A methionine on a strand of the target, an accessory gland protein from Pancrustacea, lay in a site that also took in an aspartate-bearing loop and a helix of aliphatic and charged residues. The binder was a 112-residue nanobody, numbered here sequentially rather than by an antibody scheme.

Target sequence: MIKTASPSDDLPIGTDKQGNIVLKIQAKPGAKVNGITGMDSEGVGVQISAPPVEGEANSELVKYIASVLGLRKSDVSLDRGSRSRQKTLVVTGSCITKEDVLNKLKMEIDRN

Starting nanobody: EVQLVESGGGLVQAGGSLRLSCVASGINLNGNLNAWYRQPPGNERDWVATIGNRSAYYADSVKGRFTVSRDNAKNTLYLQMNSLEPEDTATYYCWDWKNLIWGQGTLVTVSS

Folding the sequences together gives this model.
């Protein structure tokens, strides 16, 4: 059996030990509208329609990503990077796959 | 000017093989996440495969038959398609997640 999970994976969408989806995010607060701005090995670029105030930007980021993925806000949590533009979000309580995430991110890019 | 140009499409019999190329100019593919998508006639564009520097991911429908690769020295993304089925008939597009750029597409027709 080929193991696909690796610490050296360069996709910003991964899984943790419990099988939860883990997203690396590069956040940019202070935008007029929420949006997905691209993706590379360092993360999914996300612009956030919220003031550059830590709690407000983090809350809006979690809400926005949950909406893009078609999930409840409670299904998405901020795991790391509360005070950083480089953040880690974890998706729990869902059977969403990496393919689902890629498709939904692409759909959001296409909508804008 | 930034461009992605696909080539290698054509008519092939079921069970056959085909290799697609996507040459990038104006950007360097090294460090980017690149993908192949396909659009069957009359349908939406579907994800096929994604590649970073070390890892590749595939849609379930193509696993074991298709291989994505990248030659960073030639700035070229490849898709090797084996055991082709009529359901693989589509226009194939390369995509760069960093710059949000599509190629123009190359048509693959698989006859039974």
């Amino acid at each position: 059996m080929i193991k696909t999970a690796s610490p050296s994976d360069d996709l910003p969408i991964g899984t943790d030990k419990q099988g939860n989806i883990v997203l690396k995010i590069q956040a940019k607060p202070g935008a007029k509208v929420n949006g997905i701005t691209g993706m590379d090995s360092e993360g999914v670029g996300v612009q956030i329609s919220a003031p550059p105030v830590e709690g407000e930007a983090n809350s809006e980021l979690v809400k926005y990503i949950a909406s893009v993925l078609g999930l409840r806000k409670s299904d998405v949590s901020l795991d790391r990077g509360s005070r950083s533009r480089q953040k880690t979000l974890v998706v729990t309580g869902s059977c969403i796959t990496k393919e689902d995430v890629l498709n939904k991110l692409k759909m959001e890019i296409d909508r804008n | 000017e930034v461009q992605l140009v696909e080539s290698g499409g054509g008519l092939v019999q079921a069970g056959g093989s085909l290799r697609l190329s996507c040459v990038a100019s104006g950007i360097n593919l090294n460090g980017n996440l690149n993908a192949w998508y396909r659009q069957p006639p009359g349908n939406e564009r579907d994800w096929v495969a994604t590649i970073g520097n070390r890892s590749a991911y595939y849609a379930d429908s193509v696993k074991g038959r298709f291989t994505v690769s990248r030659d960073n020295a030639k700035n070229t993304l490849y898709l090797q398609m084996n055991s082709l089925e009529p359901e693989d008939t589509a226009t194939y597009y390369c995509w760069d997640w960093k710059n949000l750029i599509w190629g123009q597409g190359t048509l693959v027709t698989v006859s039974s």

All structures and binding effects here were computed, and experiments might show otherwise. Mutated residues belong to the binder, and the residues they touched to the target.

## Design 1: R54E

R54, in CDR2, rested against S8 and hydrogen-bonded through its backbone to D10. The R54E variant's predicted binding far outperformed the start, making it the running best. E54 kept only the D10 bond. Binder W97 lost its backbone bond to target M39, and binder R45 approached the like-charged target K106. These contacts did not explain the gain.

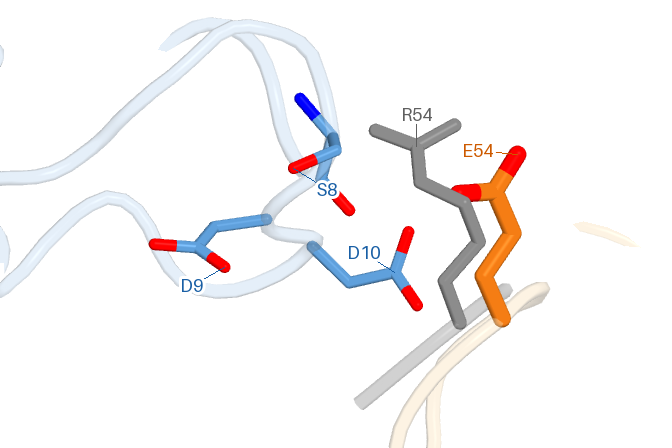
R54E beside target S8, D9 and D10, with the old side chain gray, the new one orange and target residues blue. In every panel, a dashed line is a polar contact in that particular model; the description keeps to bonds found in a majority of the models.

## Design 2: L33Y/S55N

L33, in CDR1, lay against M39 and D40, while the backbone of S55, in CDR2, bonded to D10. Under L33Y/S55N, interaction was predicted to be strongly disfavoured. No reliable pose emerged. Tyrosine may have been too bulky beside the strand, though it was not tested alone.

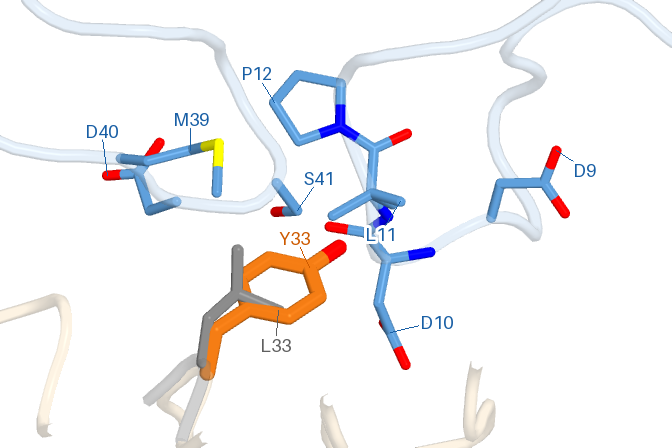
L33Y overlaid on the earlier pose, near target L11, P12, M39 and D40.

## Design 3: W97L

W97, in CDR3, spanned strand residues G38 and M39 and helix residues L105, K106 and I109. Once W97L was made, the binder was expected to grip far more loosely. It could not be placed with confidence. Leucine was probably too small to bridge both surfaces as the indole had.

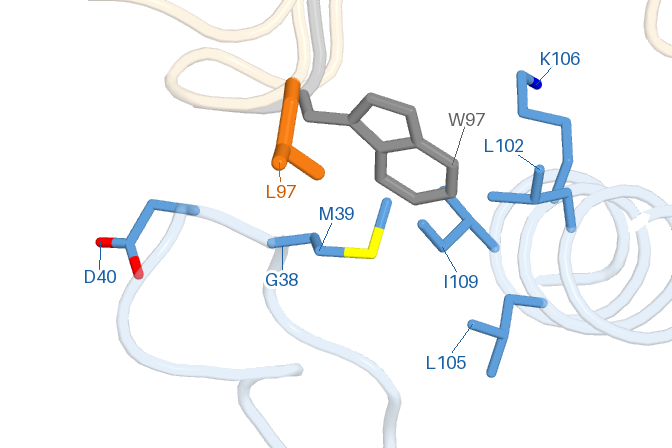
W97L overlaid on the earlier pose, near target M39, L105, K106 and I109.

## Design 4: L100V

L100, in CDR3, touched T37 on the strand. L100V amounted to a large downgrade in predicted binding. The pose was uncertain, but the shorter, beta-branched valine may have failed to reach the strand.

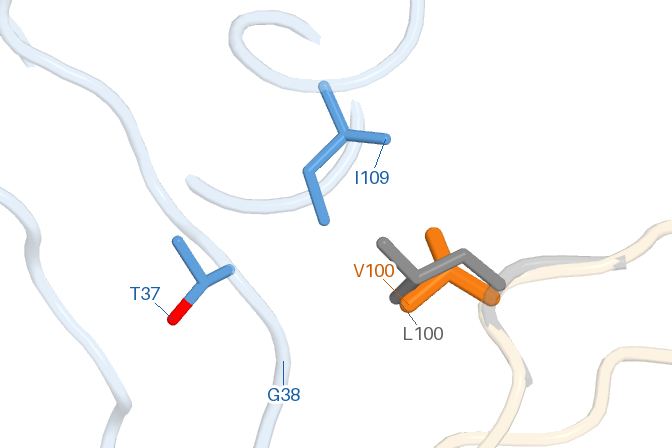
L100V overlaid on the earlier pose, near target T37, G38 and I109.

## Design 5: A59P/L100I

A59, in CDR2, grazed E99, and L100 met T37. The A59P/L100I variant's modelled binding fell far below the running best, with no dependable pose. Proline's backbone constraint, isoleucine's branching or both could have been responsible.

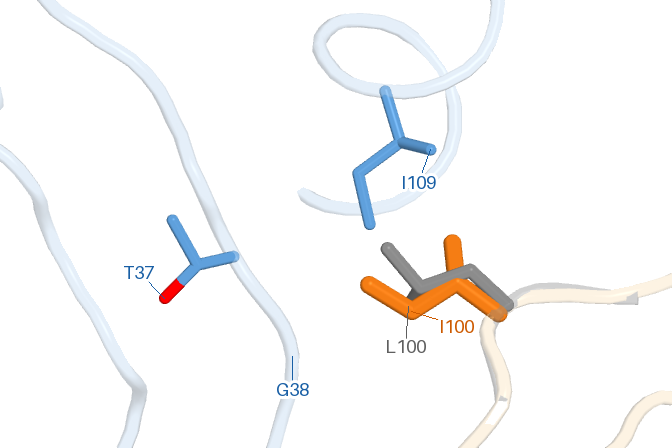
L100I overlaid on the earlier pose, near target T37, G38 and I109.

## Design 6: E54I/L100Y

E54 made its backbone bond to D10, and L100 leaned on T37. Under E54I/L100Y, computed interaction was heavily disfavoured. The binder's placement was unresolved, and the lost charge could not be separated from the added aromatic bulk.

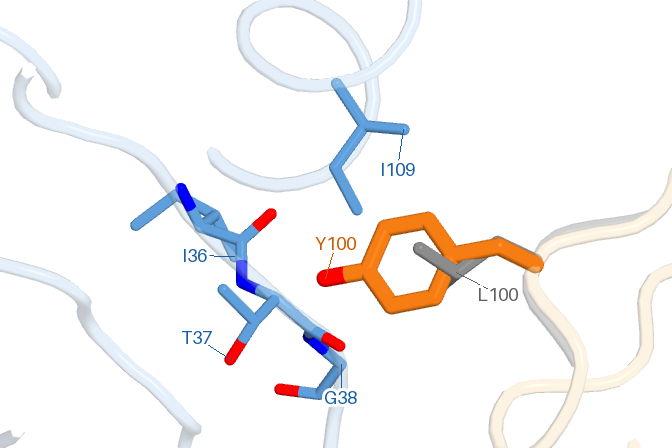
L100Y overlaid on the earlier pose, near target I36, T37, G38 and I109.

## Design 7: Y57F/L100M

Y57, in CDR2, covered L11 and hydrogen-bonded to the backbone of D10 and L11; L100 touched T37. With Y57F/L100M, the predicted grip was far looser. In a shifted pose, F57 met L11 and target K98, while M100 reached T37, G38 and I109. Binder G31 gained bonds to target S41, but framework Y37 and W47 lost contact with target L102. The missing hydroxyl, the flexible methionine or the shift itself might have carried the cost.

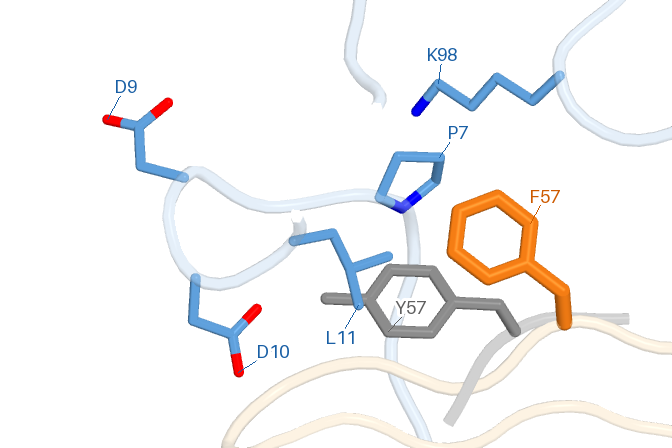
Y57F beside target D9, D10, L11 and K98.

## Design 8: N53G/Y57L

N53, in CDR2, bonded through its backbone to D10, and Y57 held D10 and L11. N53G/Y57L was a predicted upgrade and became the running best. G53 kept the bond, and L57 lay against L11 and target K98. The pose shifted, restoring the backbone bond between binder W97 and target M39 and parting binder R45 from target K106. Tyrosine's hydrogen bonds thus appeared dispensable here. Glycine's flexibility or leucine's smaller size may have let the binder settle better.

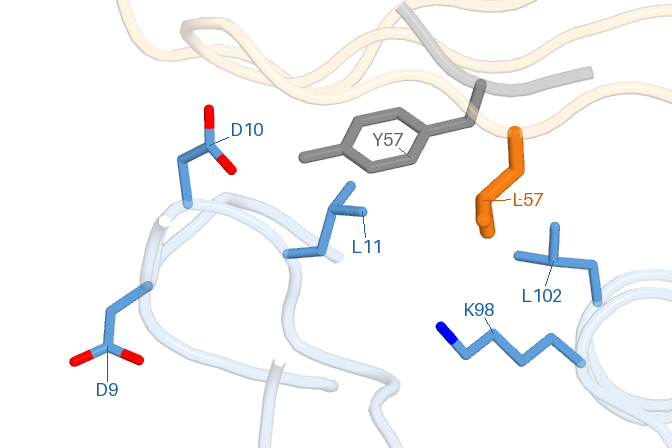
Y57L beside target D10, L11, K98 and L102.

## Design 9: N32L/E54R

N32, in CDR1, had no steady partner, and E54 had its backbone bond to D10. The N32L/E54R variant's predicted binding paralleled the running best, which was retained. R54 added a salt bridge to D9 and binder K98 one to target D40, while binder W97 lost target L105. With arginine tolerated in this setting, the earlier gain from R54E was unlikely to reflect a simple charge preference.

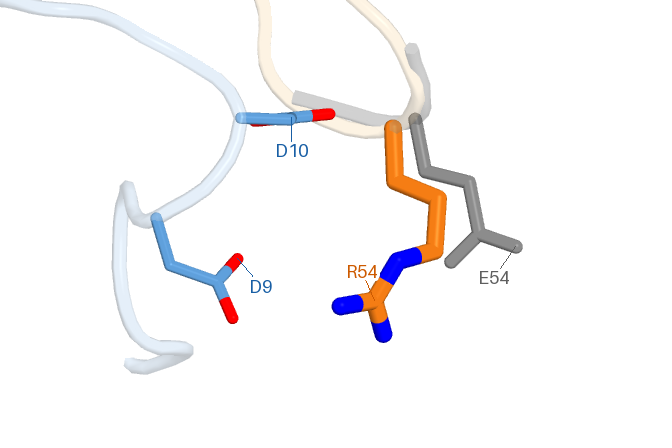
E54R beside target D9 and D10.

## Design 10: G52H/Y58M

In CDR2, G52 brushed D10 and L11, and Y58 brushed E99. Under G52H/Y58M, modelled interaction was sharply disfavoured, and no trustworthy pose was found. Histidine may have crowded the target's loop, although losing the tyrosine could also have mattered.

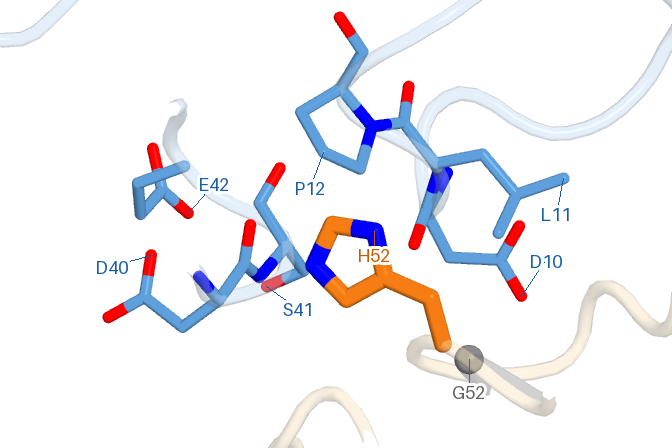
G52H overlaid on the earlier pose, near target D10, L11, P12 and S41.

## Design 11: A56S

A56, in CDR2, made no lasting target contact. Once A56S was made, the binder was predicted to grip more loosely. Serine found no partner either, so the contacts left the loss unexplained.

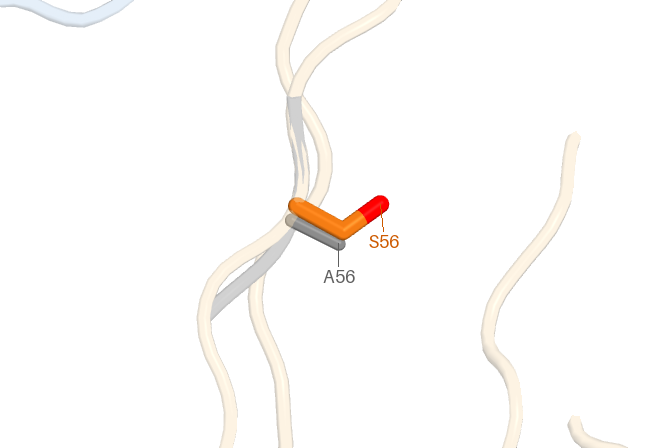
A56S, with no target residue close enough to be drawn.

## Design 12: N28S/L33V

In CDR1, N28 had no steady contact, while L33 touched P12, M39 and D40. N28S/L33V was an upgrade to computed binding and was carried forward. V33 exchanged P12 for L11, binder T50 met target L102, and binder D60 no longer sat near the like-charged target E99. The compact valine plausibly fitted better between loop and strand, though its effect was not isolated.

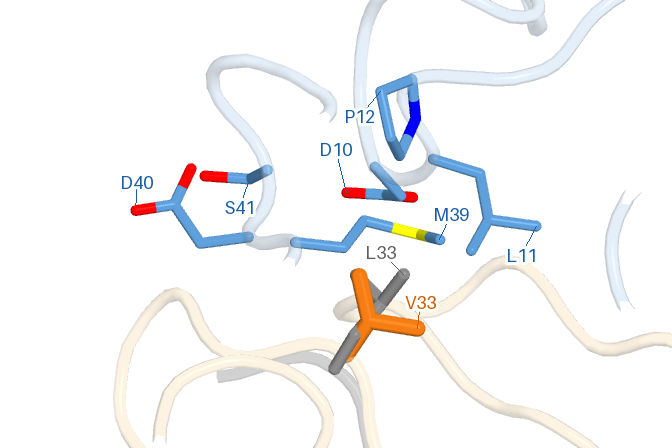
L33V beside target L11, P12, M39 and D40.

## Design 13: I51V/S55A

I51, in CDR2, skimmed L11; S55 touched L11 and bonded to D10 through both backbone and side chain. The I51V/S55A variant's predicted binding roughly matched the running best, which stood. Both positions kept their L11 contacts, but A55 lost the D10 bonds. A new salt bridge from binder K98 to target D40 may have compensated.

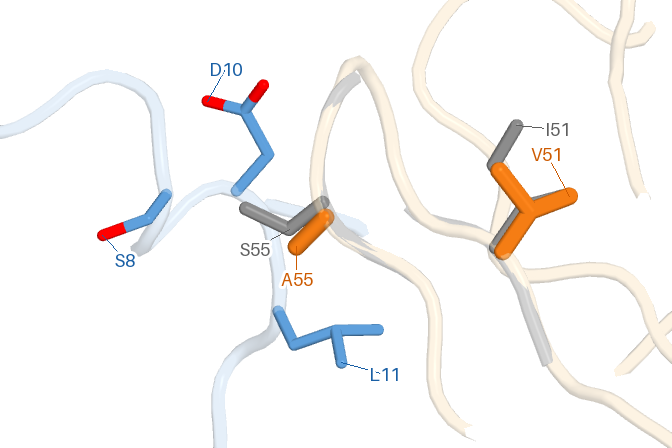
S55A and I51V beside target S8, D10 and L11.

## Design 14: G31T/G52H

G31, in CDR1, bonded through its backbone to S41, and G52 lay lightly against D10 and L11. Under G31T/G52H, interaction was predicted to be strongly disfavoured, with no credible pose. Both designs containing H52 had now fared badly, suggesting little room there, but each carried a second mutation.

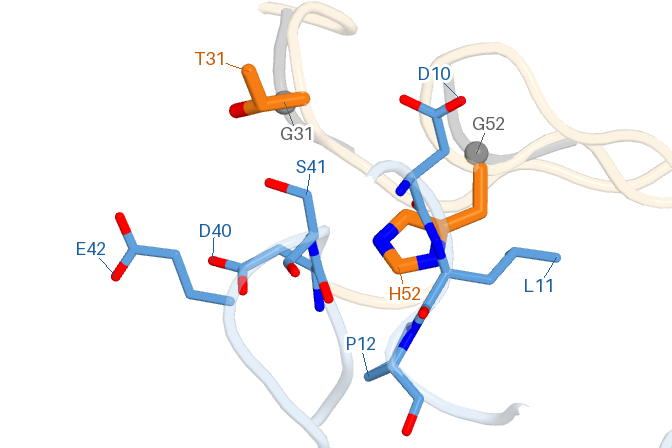
G52H and G31T overlaid on the earlier pose, near target D10, L11, D40 and S41.

## Design 15: S55N

S55 bonded to D10 and touched L11. With S55N, the binder was expected to grip about as tightly as the running best, which was kept. N55 retained the D10 bonds and added one to S8, but left L11. This tolerance pointed towards tyrosine as the problem in L33Y/S55N, although the background had since changed.

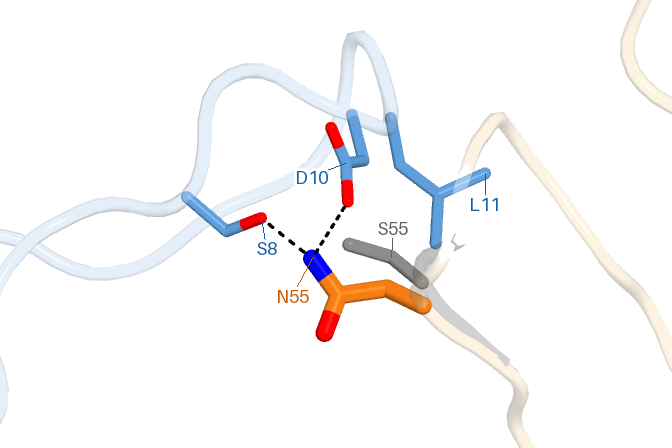
S55N beside target S8, D10 and L11.

## Design 16: V33I/L57P

V33 sat against L11, M39 and D40, and L57 against L11 and target K98. V33I/L57P was a large predicted downgrade that left the pose undetermined. Proline may have distorted CDR2, but isoleucine could have shared the cost.

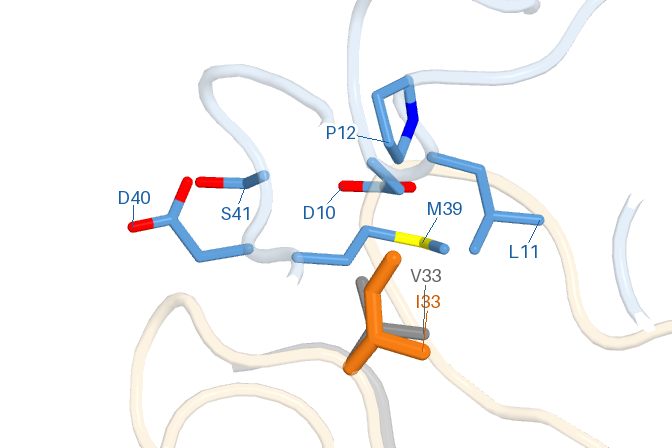
V33I overlaid on the earlier pose, near target L11, P12, M39 and D40.

## What the predictions favoured

The overall best was design 12, which carried N28S/L33V/N53G/R54E/Y57L. It was predicted to bind far better than the start, through a confidently modelled interface.

Final nanobody: EVQLVESGGGLVQAGGSLRLSCVASGISLNGNVNAWYRQPPGNERDWVATIGGESALYADSVKGRFTVSRDNAKNTLYLQMNSLEPEDTATYYCWDWKNLIWGQGTLVTVSS

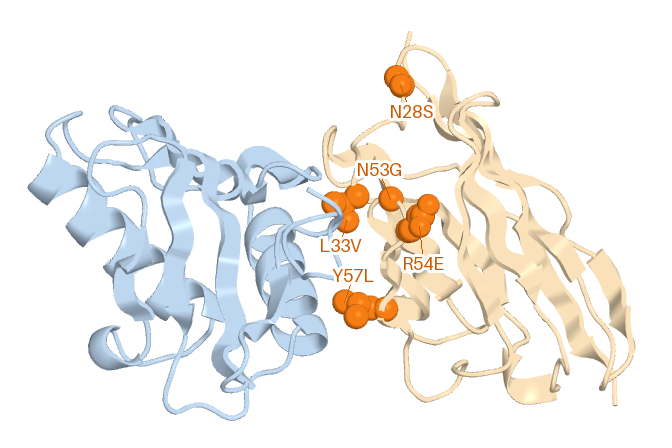
The final complex, with the target pale blue, the binder pale orange and side chains that differ from the start as orange spheres.

On the strand and helix, the predictions favoured a broad aromatic at binder position 97, where tryptophan bonded to the backbone of target M39 and covered M39, L102, L105, K106 and I109. Leucine was preferred at 100, against target G38 and I109. Binder W95 and W102 on target K106, W47 on E99, T50 on L102 and K98 on M39 and D40 also contributed contacts, but were never varied.

Around target L11, the favoured designs placed modest aliphatic side chains, valine at 33 and leucine at 57, alongside glycines at 31, 52 and 53. Binder E54 and S55 hydrogen-bonded to target D10, though 55 tolerated alanine or asparagine, and designs with extra salt bridges brought no net predicted gain.

The predictions argued most directly against W97L, L100V and A56S. On the weaker evidence of paired mutations, they also discouraged bulk at 31, 33 or 52, other replacements at 100, and proline at 57 or 59.